An arginine projects from a helix near the C-terminus of bacterial ferritin from Neisseria meningitidis serogroup B, placing a positive charge beside a patch of leucine and isoleucine side chains. This surface is the site for a 67-residue minibinder with two helices.

Target sequence: MQGNQAVVDYMNELLSGELAARDQYFIHSRLYSEWGYTKLFERLNHEMEEETTHAEDFIRRILMLGGTPKMARAELNIGTDVVSCLKADLQTEYEVRDALKKGIKLCEEAQDYVTRDLMVAQLKDTEEDHAHWLEQQLRLIELIGEGNYYQSQL

Starting binder: GETLEELQAKLEKLIASFPDLIKKFIKFVFGPDFKPDSKEKFDLMYDAIMSILDNIEKVLKKIKKKI

In silico complex, binder last:
Amino acid sequence: MQGNQAVVDYMNELLSGELAARDQYFIHSRLYSEWGYTKLFERLNHEMEEETTHAEDFIRRILMLGGTPKMARAELNIGTDVVSCLKADLQTEYEVRDALKKGIKLCEEAQDYVTRDLMVAQLKDTEEDHAHWLEQQLRLIELIGEGNYYQSQL
Amino acid sequence: GETLEELQAKLEKLIASFPDLIKKFIKFVFGPDFKPDSKEKFDLMYDAIMSILDNIEKVLKKIKKKI
Repeated sequence: MQGNQAVVDYMNELLSGELAARDQYFIHSRLYSEWGYTKLFERLNHEMEEETTHAEDFIRRILMLGGTPKMARAELNIGTDVVSCLKADLQTEYEVRDALKKGIKLCEEAQDYVTRDLMVAQLKDTEEDHAHWLEQQLRLIELIGEGNYYQSQL
Repeated sequence: GETLEELQAKLEKLIASFPDLIKKFIKFVFGPDFKPDSKEKFDLMYDAIMSILDNIEKVLKKIKKKI
């Protein structure tokens, strides 16, 4: 099947972002593990696996539409402590959210409703699970302080 | 595994943080700003308390096993 070229090209931009998020969460999860925060490690390792699934979905759709999957190197935003890692990841989730919204509009203009549905599903995950959880962590730190938060994440 | 000295240090840190956490929880739940729609904040704080209690239990079980 030959897809809309603008949609295929934009999915490759989204794919690059998903792989960058995956790599960022991989690194942050291993920082948490080294620092002894087992619960943070387990959650971020899970987030890394979910970003891998998101990337797979884009790759499969690009191939279905007759495109070639590509990746551009993206800058990672690597934190140096728990709070900076959480804030960096939240910023990444907001950027992915905004990029997905642009992609959804592009798919509607191209009448590519199957690709639109894929992006809407990932947008729901981004807003209701990934970003929401990160916002909750930062809110919890505000409520109980960093020290108590760290002890809760062993 | 962990040594008894490492487990002692973990337990001391967990216990040292707990009174401040409970004070913050009491101040929030029984304070003037608590509203029916504060359930998310209550749940976050409650889950943090329960997580620290669970961590204390795990450390105590490891100490018991080594002795």

All structures and binding effects described here are computed with a model, and none is measured.

The arginine is the target's R139, and the nonpolar patch comprises L140, L143 and I144. Beyond it lie the polar N148, Q151 and S152, then the terminal L154. Each round applies replacements to the parent, the best design so far. Replacements are always in the binder, and the contact partners named for them belong to the target.

## Round 1: K13R+D33E

Binder K13, on the first helix, only grazes target Q151, and the loop residue D33 has no lasting contact. Predicted binding is essentially unchanged, so the starting design remains the parent. R13 and E33 are just as peripheral, although binder L21 loses contact with N148. Keeping the same charges at the margins probably changes little.

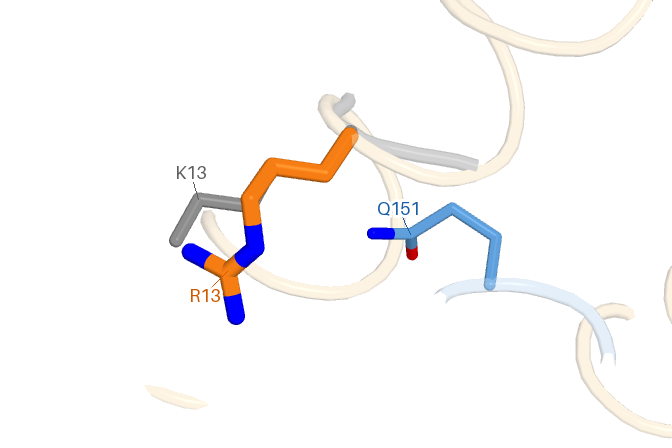
K13R beside target Q151, with the old side chain in gray, the new one in orange and the target in blue. The close-ups each come from a single predicted structure, whose polar contacts are dashed; the text goes by what most predictions agree on, which may be fewer bonds.

## Round 2: M45L+S51T

On the second helix, M45 rests against L143 and I144, while S51 sits against S152 and hydrogen bonds to its backbone and to K39. By the model, the variant is far less likely to bind. It has no reliable placement on the target, so contacts cannot explain the loss. Either branched side chain may fit poorly.

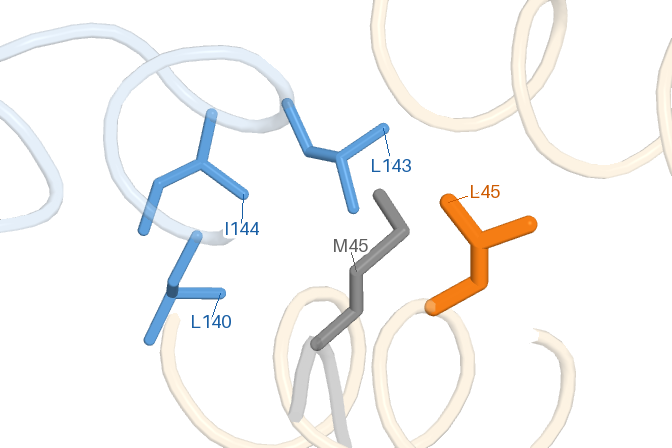
M45L with target L140, L143 and I144.

## Round 3: L14I+A48T+I52N

L14 touches Q151 and L154, A48 faces L140, and I52 lies against Q151 and S152. The combination is predicted to be very harmful, and the model cannot settle on a bound arrangement. Putting polar groups at nonpolar contact positions is a plausible cause, though no replacement is tested alone.

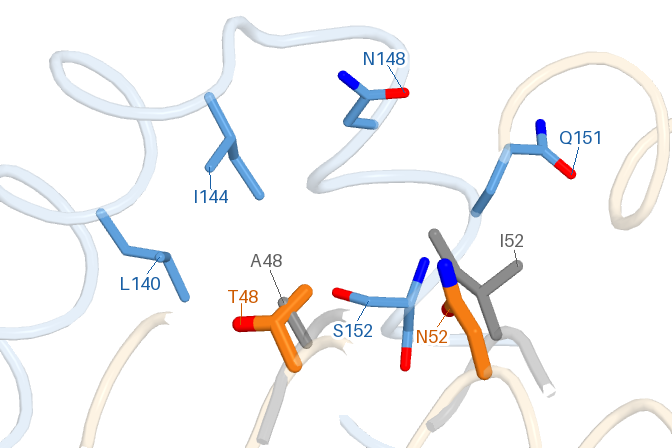
I52N and A48T with target L140, I144, N148, Q151 and S152.

## Round 4: K13Q+L14T+M45L

K13 brushes Q151, L14 meets Q151 and L154, and M45 covers L143 and I144. Predicted binding is sharply reduced. Q13 leans on Q151 and T14 hydrogen bonds to it, but L45 hardly reaches the nonpolar patch. Binder E40 also loses its salt bridge to R139. The new polar contacts apparently fail to make up for these losses.

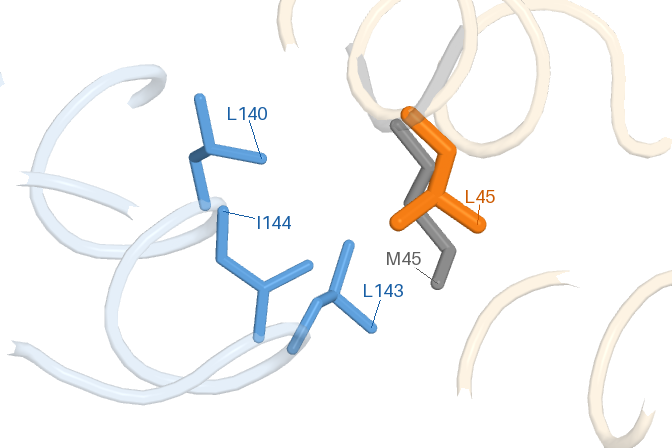
M45L shown against target L140, L143 and I144.

## Round 5: K41L+M45F

K41 lies along R139 and L143, next to M45 on L143 and I144. This pair is predicted to bind more weakly. F45 keeps methionine's partners, whereas L41 retains only R139. A rigid ring may suit the patch less well than a flexible chain, but the change at position 41 could also be responsible.

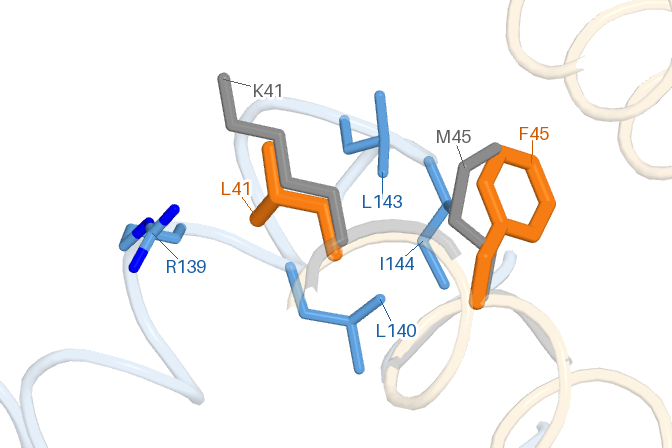
M45F and K41L with target R139, L140, L143 and I144.

## Round 6: D20I+S51Q

D20 hydrogen bonds to N148, and S51 to K39 and the backbone of S152. The variant is predicted to bind far worse, and no trustworthy complex emerges. Isoleucine cannot reproduce aspartate's side-chain hydrogen bond, and glutamine carries its polar group farther out than serine, so either might contribute.

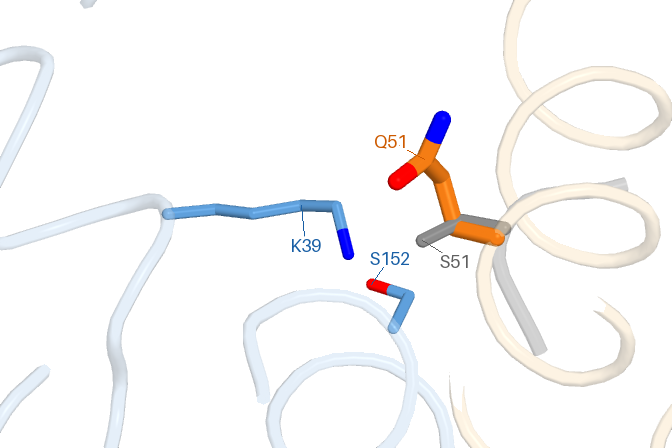
S51Q with target K39 and S152.

## Round 7: S17N+M45P+K66A

S17 skims N148 and Q151, M45 contacts L143 and I144, and K66 has no stable partner. The model shows a large reduction in predicted binding. N17 only brushes N148, P45 keeps just L143, and binder K41 loses its hold on R139 and L143. Proline lacks the backbone NH needed for helical hydrogen bonding and probably distorts this part of the second helix.

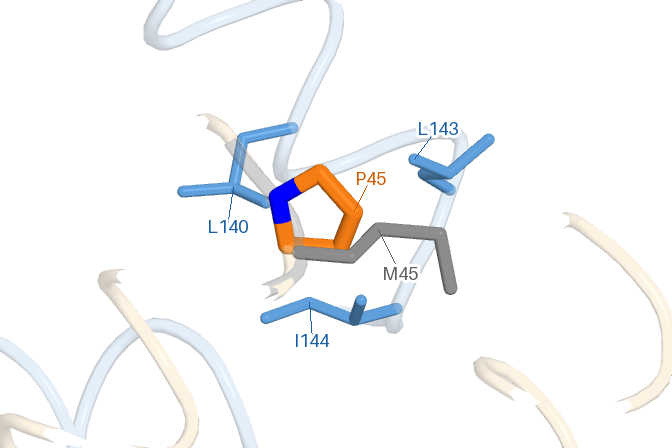
M45P with target L140, L143 and I144.

## Round 8: K41E+L53G

K41 rests on R139 and L143, while L53 makes no sustained target contact. Predicted binding is improved, and this variant becomes the parent.

E41 keeps both partners and takes over the salt bridge to R139 from binder E40, which gains a hydrogen bond to target H132. Binder F28 and L44 also pick up L143 and L140, respectively. An acid is a natural neighbor for arginine, but the salt bridge has only moved. The benefit may come from the wider adjustment in packing, to which L53G could contribute.

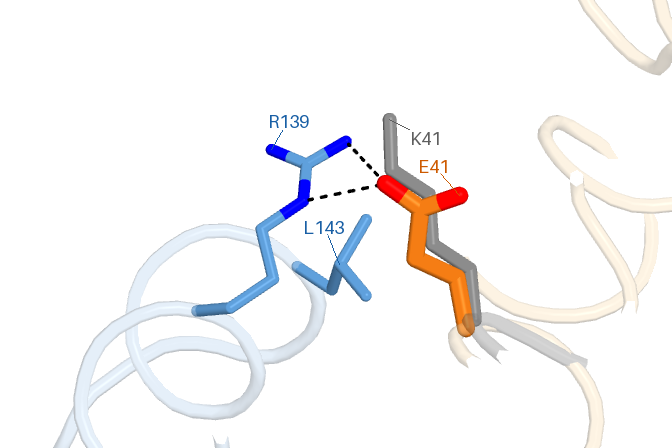
K41E with target R139 and L143.

## Round 9: K13R+L21V+P36K

K13 is at the fringe of Q151, L21 sits against I144 and N148, and P36 lies in a loop without a steady partner. The variant is predicted to bind more tightly, and all three replacements carry forward.

V21 keeps leucine's partners, and R13 and K36 add no contact. Binder S17 gains a hydrogen bond to N148, while L44 lets go of L140. The smaller valine may let the first helix settle more favorably, though an effect of the altered loop cannot be excluded.

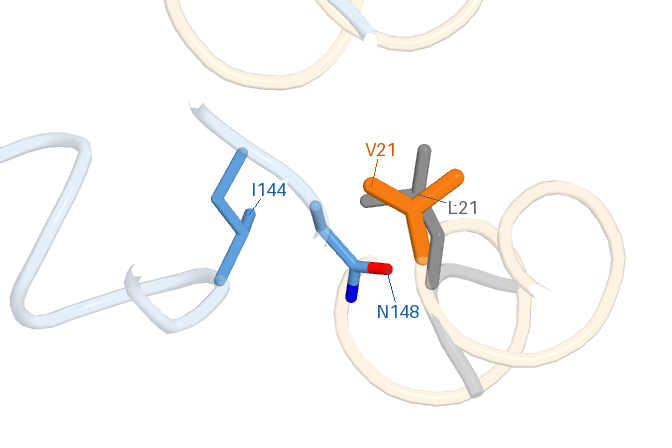
L21V with target I144 and N148.

## Round 10: D20N+L44F+A48M

In the new parent, D20 hydrogen bonds to N148, L44 touches Q136, and A48 faces L140. Binding becomes much less likely, by the model, which finds no dependable way to seat the binder. Enlarging side chains on adjacent helical turns may crowd the interface, and removing the charge at position 20 may also matter.

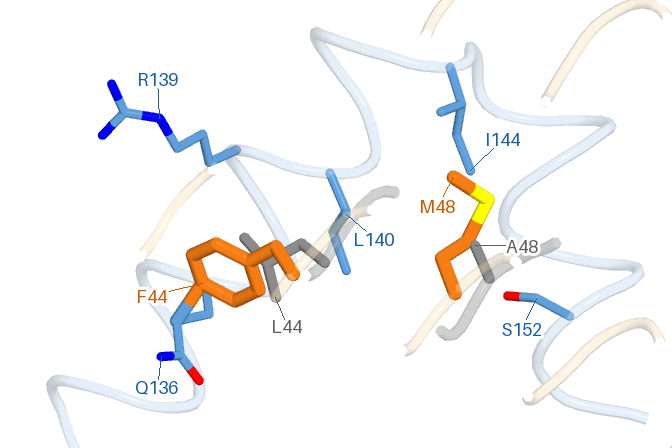
L44F and A48M with target Q136, R139, L140, I144 and S152.

## Round 11: P19L+I67L

Neither P19, within the first helix, nor the terminal I67 holds a contact with the target. The pair is predicted to be slightly helpful and is kept in the parent. Both leucines stay off the interface. Binder S17 now nestles against N148 and L44 against R139, while K10 loses L154. Removing a proline may make the helix more regular, an indirect effect consistent with a small gain.

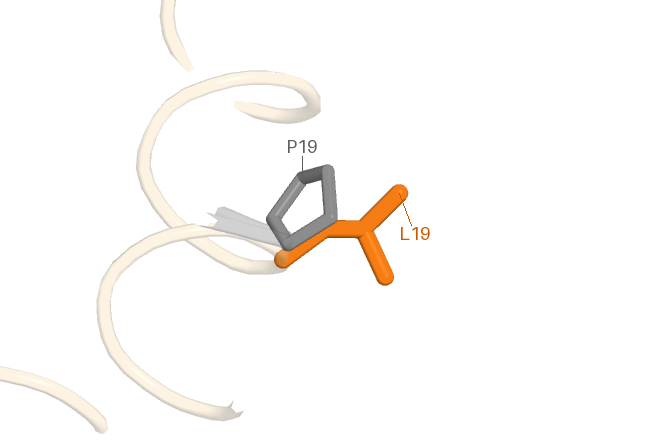
P19L, with no target residue near enough to be drawn.

## Round 12: E41D+A48M

E41 forms a salt bridge with R139 and lies against it and L143, while A48 meets L140. The result is predicted to bind worse. D41 preserves the salt bridge, and M48 spreads across L140, I144 and S152. However, binder E40 loses its hydrogen bond to Q136, and binder K58 approaches the like-charged target K39. The extra bulk at position 48 may shift the helix unfavorably, although the shorter acid could share the cost.

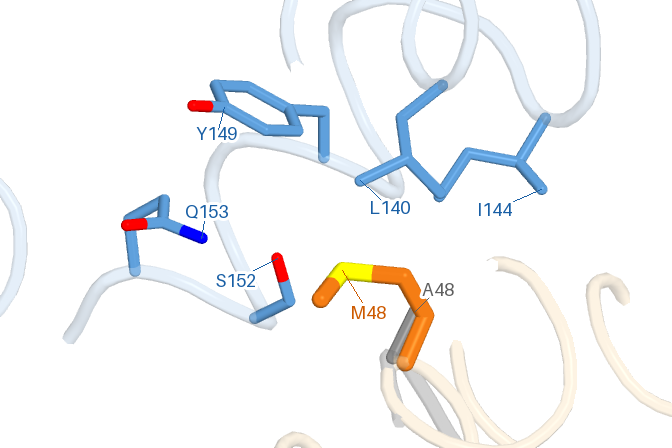
A48M with target L140, I144, Y149, S152 and Q153.

## Round 13: I22V+K35S+E41K

I22 and K35 have no regular partners, whereas E41 pairs with R139 and touches L143. Predicted binding is about the same, and the parent stays. K41 keeps L143, and binder E40 resumes the salt bridge to R139. This neighboring acid probably cushions the charge reversal, which also cautions against crediting K41E alone for round 8.

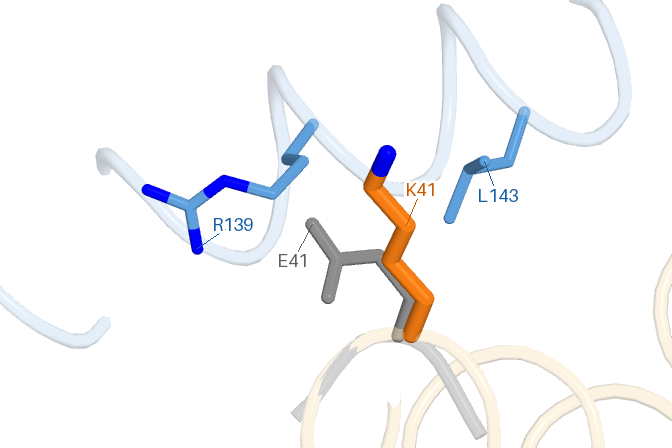
E41K with target R139 and L143.

## Round 14: E41K+V59A

E41, the partner of R139 and L143, again becomes lysine, this time alongside a replacement at V59, which lies off the interface. The pair is predicted to be harmless but is not adopted. Once more K41 touches L143 and E40 bridges to R139, supporting the idea that either binder position can supply the acid.

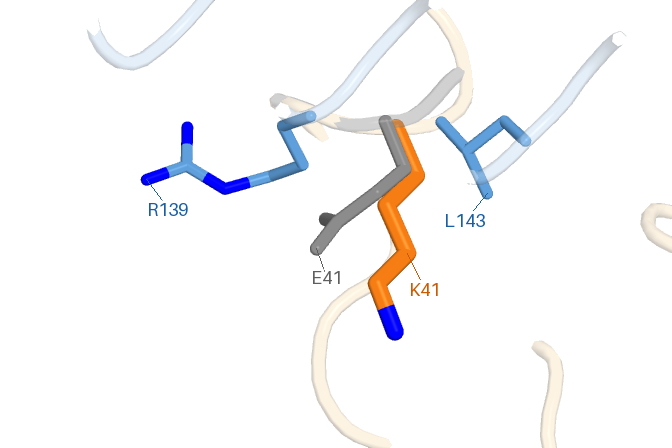
E41K beside target R139 and L143.

## Round 15: L44Q+S51Y+N55F

L44 contacts Q136 and R139, and S51 hydrogen bonds to K39 and the S152 backbone. N55 bonds to the Q151 backbone and touches L154. These replacements leave predicted binding roughly unchanged, and the parent is retained.

Q44 lies against Q136 and L140. Y51 rests on K39 and S152 and hydrogen bonds to the backbone of L154, a residue that F55 also touches. Binder E40 loses its bond to Q136, and A48 loses L140. New aromatic packing near the target's terminus may offset what is lost.

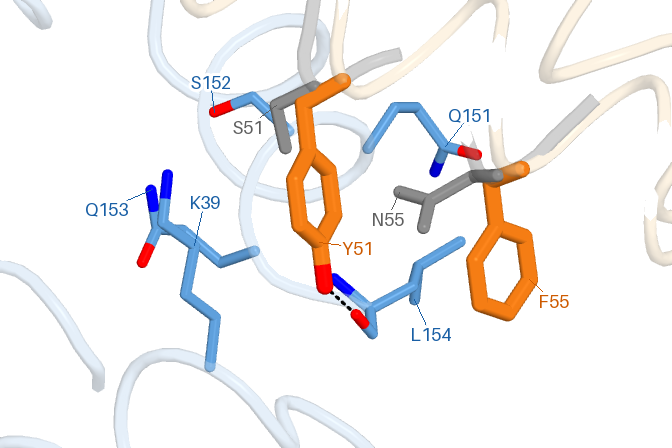
S51Y and N55F with target K39, Q151, S152, Q153 and L154.

## Round 16: R13Y+S17N

R13 only brushes Q151, while S17 fits against N148 and Q151 and hydrogen bonds to N148. Weaker binding is predicted. Y13 finds no stable partner, N17 bonds to the G147 backbone in place of N148, and binder N55 no longer rests on L154. Serine's short reach may suit N148 better, though the loss of arginine is not tested separately.

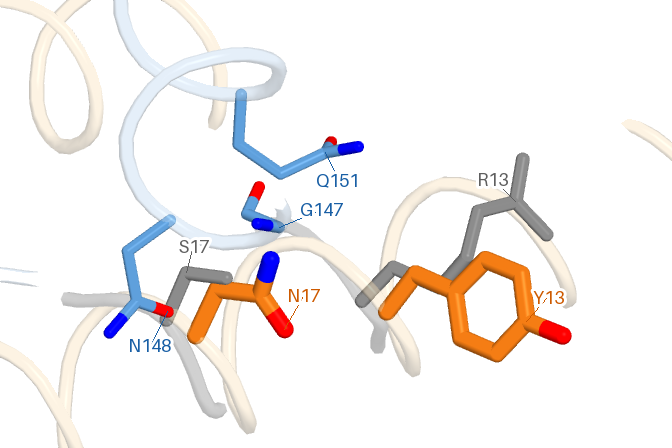
S17N and R13Y with target G147, N148 and Q151.

## Round 17: M45F+S51T+I52P

M45 covers L143 and I144, S51 bonds to K39 and S152, and I52 lies on Q151 and S152. Together the replacements are predicted to be strongly harmful. F45 keeps the same partners, but T51 touches its neighbors without hydrogen bonding, and P52 loses Q151, as does binder L14. A helix disturbed by proline, together with the missing hydrogen bonds, is a likely explanation.

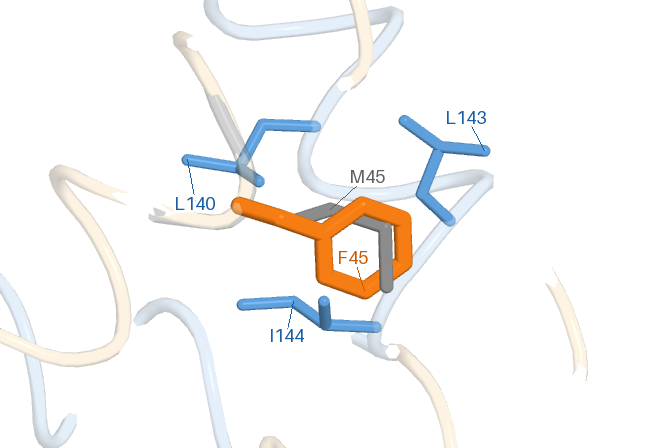
M45F with target L140, L143 and I144.

## Round 18: S17T+E40L+E41V

S17 hydrogen bonds to N148, E40 to H132 and Q136, and E41 makes the salt bridge to R139. Predicted binding is greatly reduced. T17 preserves serine's contacts, but L40 merely rests on Q136 and V41 on L143, and binder M45 loses its grip on L143 and I144. Removing both acids leaves R139 without either of its charge partners and probably loosens the adjoining nonpolar contact.

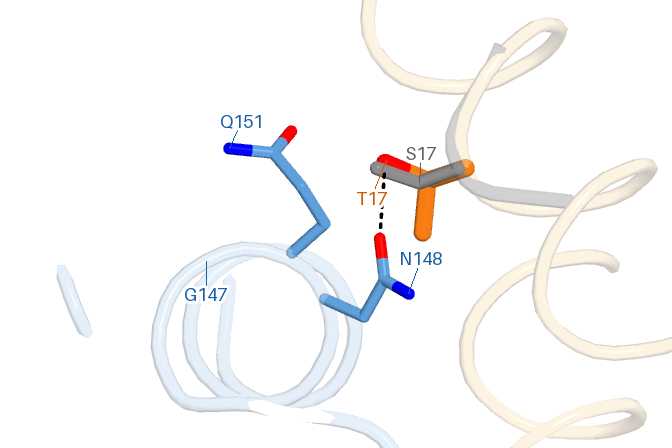
S17T with target G147, N148 and Q151.

## Round 19: K24L+L44V

K24 lies against I144 and hydrogen bonds to its backbone, while L44 meets Q136 and R139. The variant is predicted to bind about as well as the parent, which stays in place. L24 keeps the packing without the hydrogen bond, V44 touches Q136 and L140, and binder E40 loses its bond to Q136. Those bonds seem dispensable when nonpolar contact is maintained.

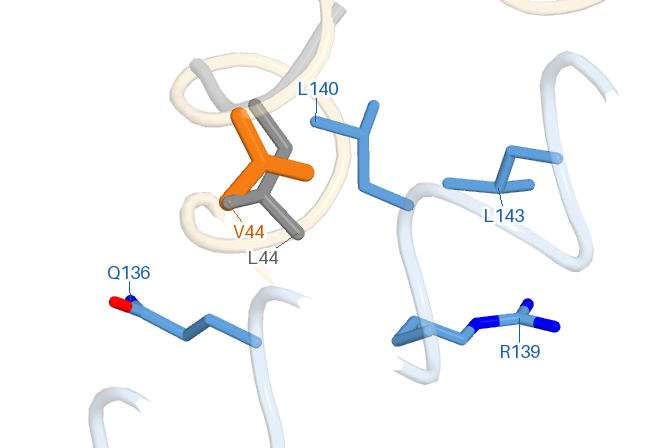
L44V with target Q136, R139, L140 and L143.

## The resulting design

The best design is the parent from round 11, carrying K13R+P19L+L21V+P36K+K41E+L53G+I67L. It is predicted to bind far better than the start, and its interface is modelled with confidence.

Final binder: GETLEELQAKLERLIASFLDVIKKFIKFVFGPDFKKDSKEEFDLMYDAIMSIGDNIEKVLKKIKKKL

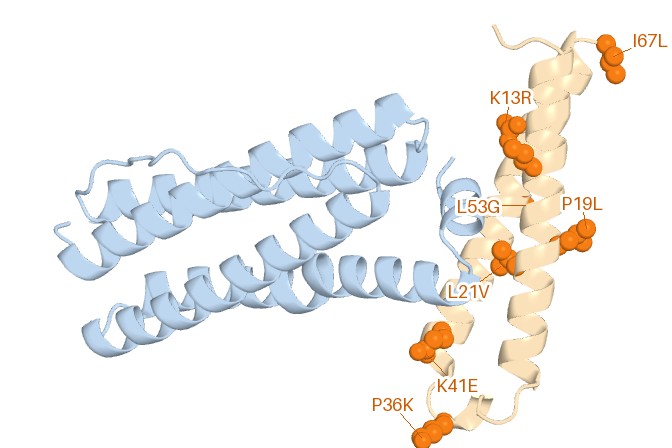
The whole final complex, with the target in pale blue, the binder in pale orange and side chains that differ from the start as orange spheres.

## What this target wants

The predictions favor an acid at binder position 40 or 41 to pair with target R139. The best design has glutamate at both, with E40 hydrogen bonding to H132 and Q136. Lysine is tolerated at 41 while E40 remains.

Over the target's L140, L143 and I144, they favor flexible methionine at binder position 45 and small alanine at 48, supported by valine at 21. Every variant that replaces M45 or A48 is predicted to bind worse, although each also carries other replacements.

Toward the target's terminus, the favored binder offers S17 and D20 as short hydrogen-bonding partners for N148, and L14 and I52 as nonpolar surfaces against Q151. Binder S51 and N55 bond to the target backbone, though aromatic residues there are tolerated in one combination. Position 24 also accepts leucine, and 44 accepts valine or glutamine, in the combinations tried.

The predictions argue against removing both acids, enlarging positions 44 and 48 together, putting proline at 45 or 52, and exchanging the nonpolar side chains at 14, 48 and 52 for polar ones.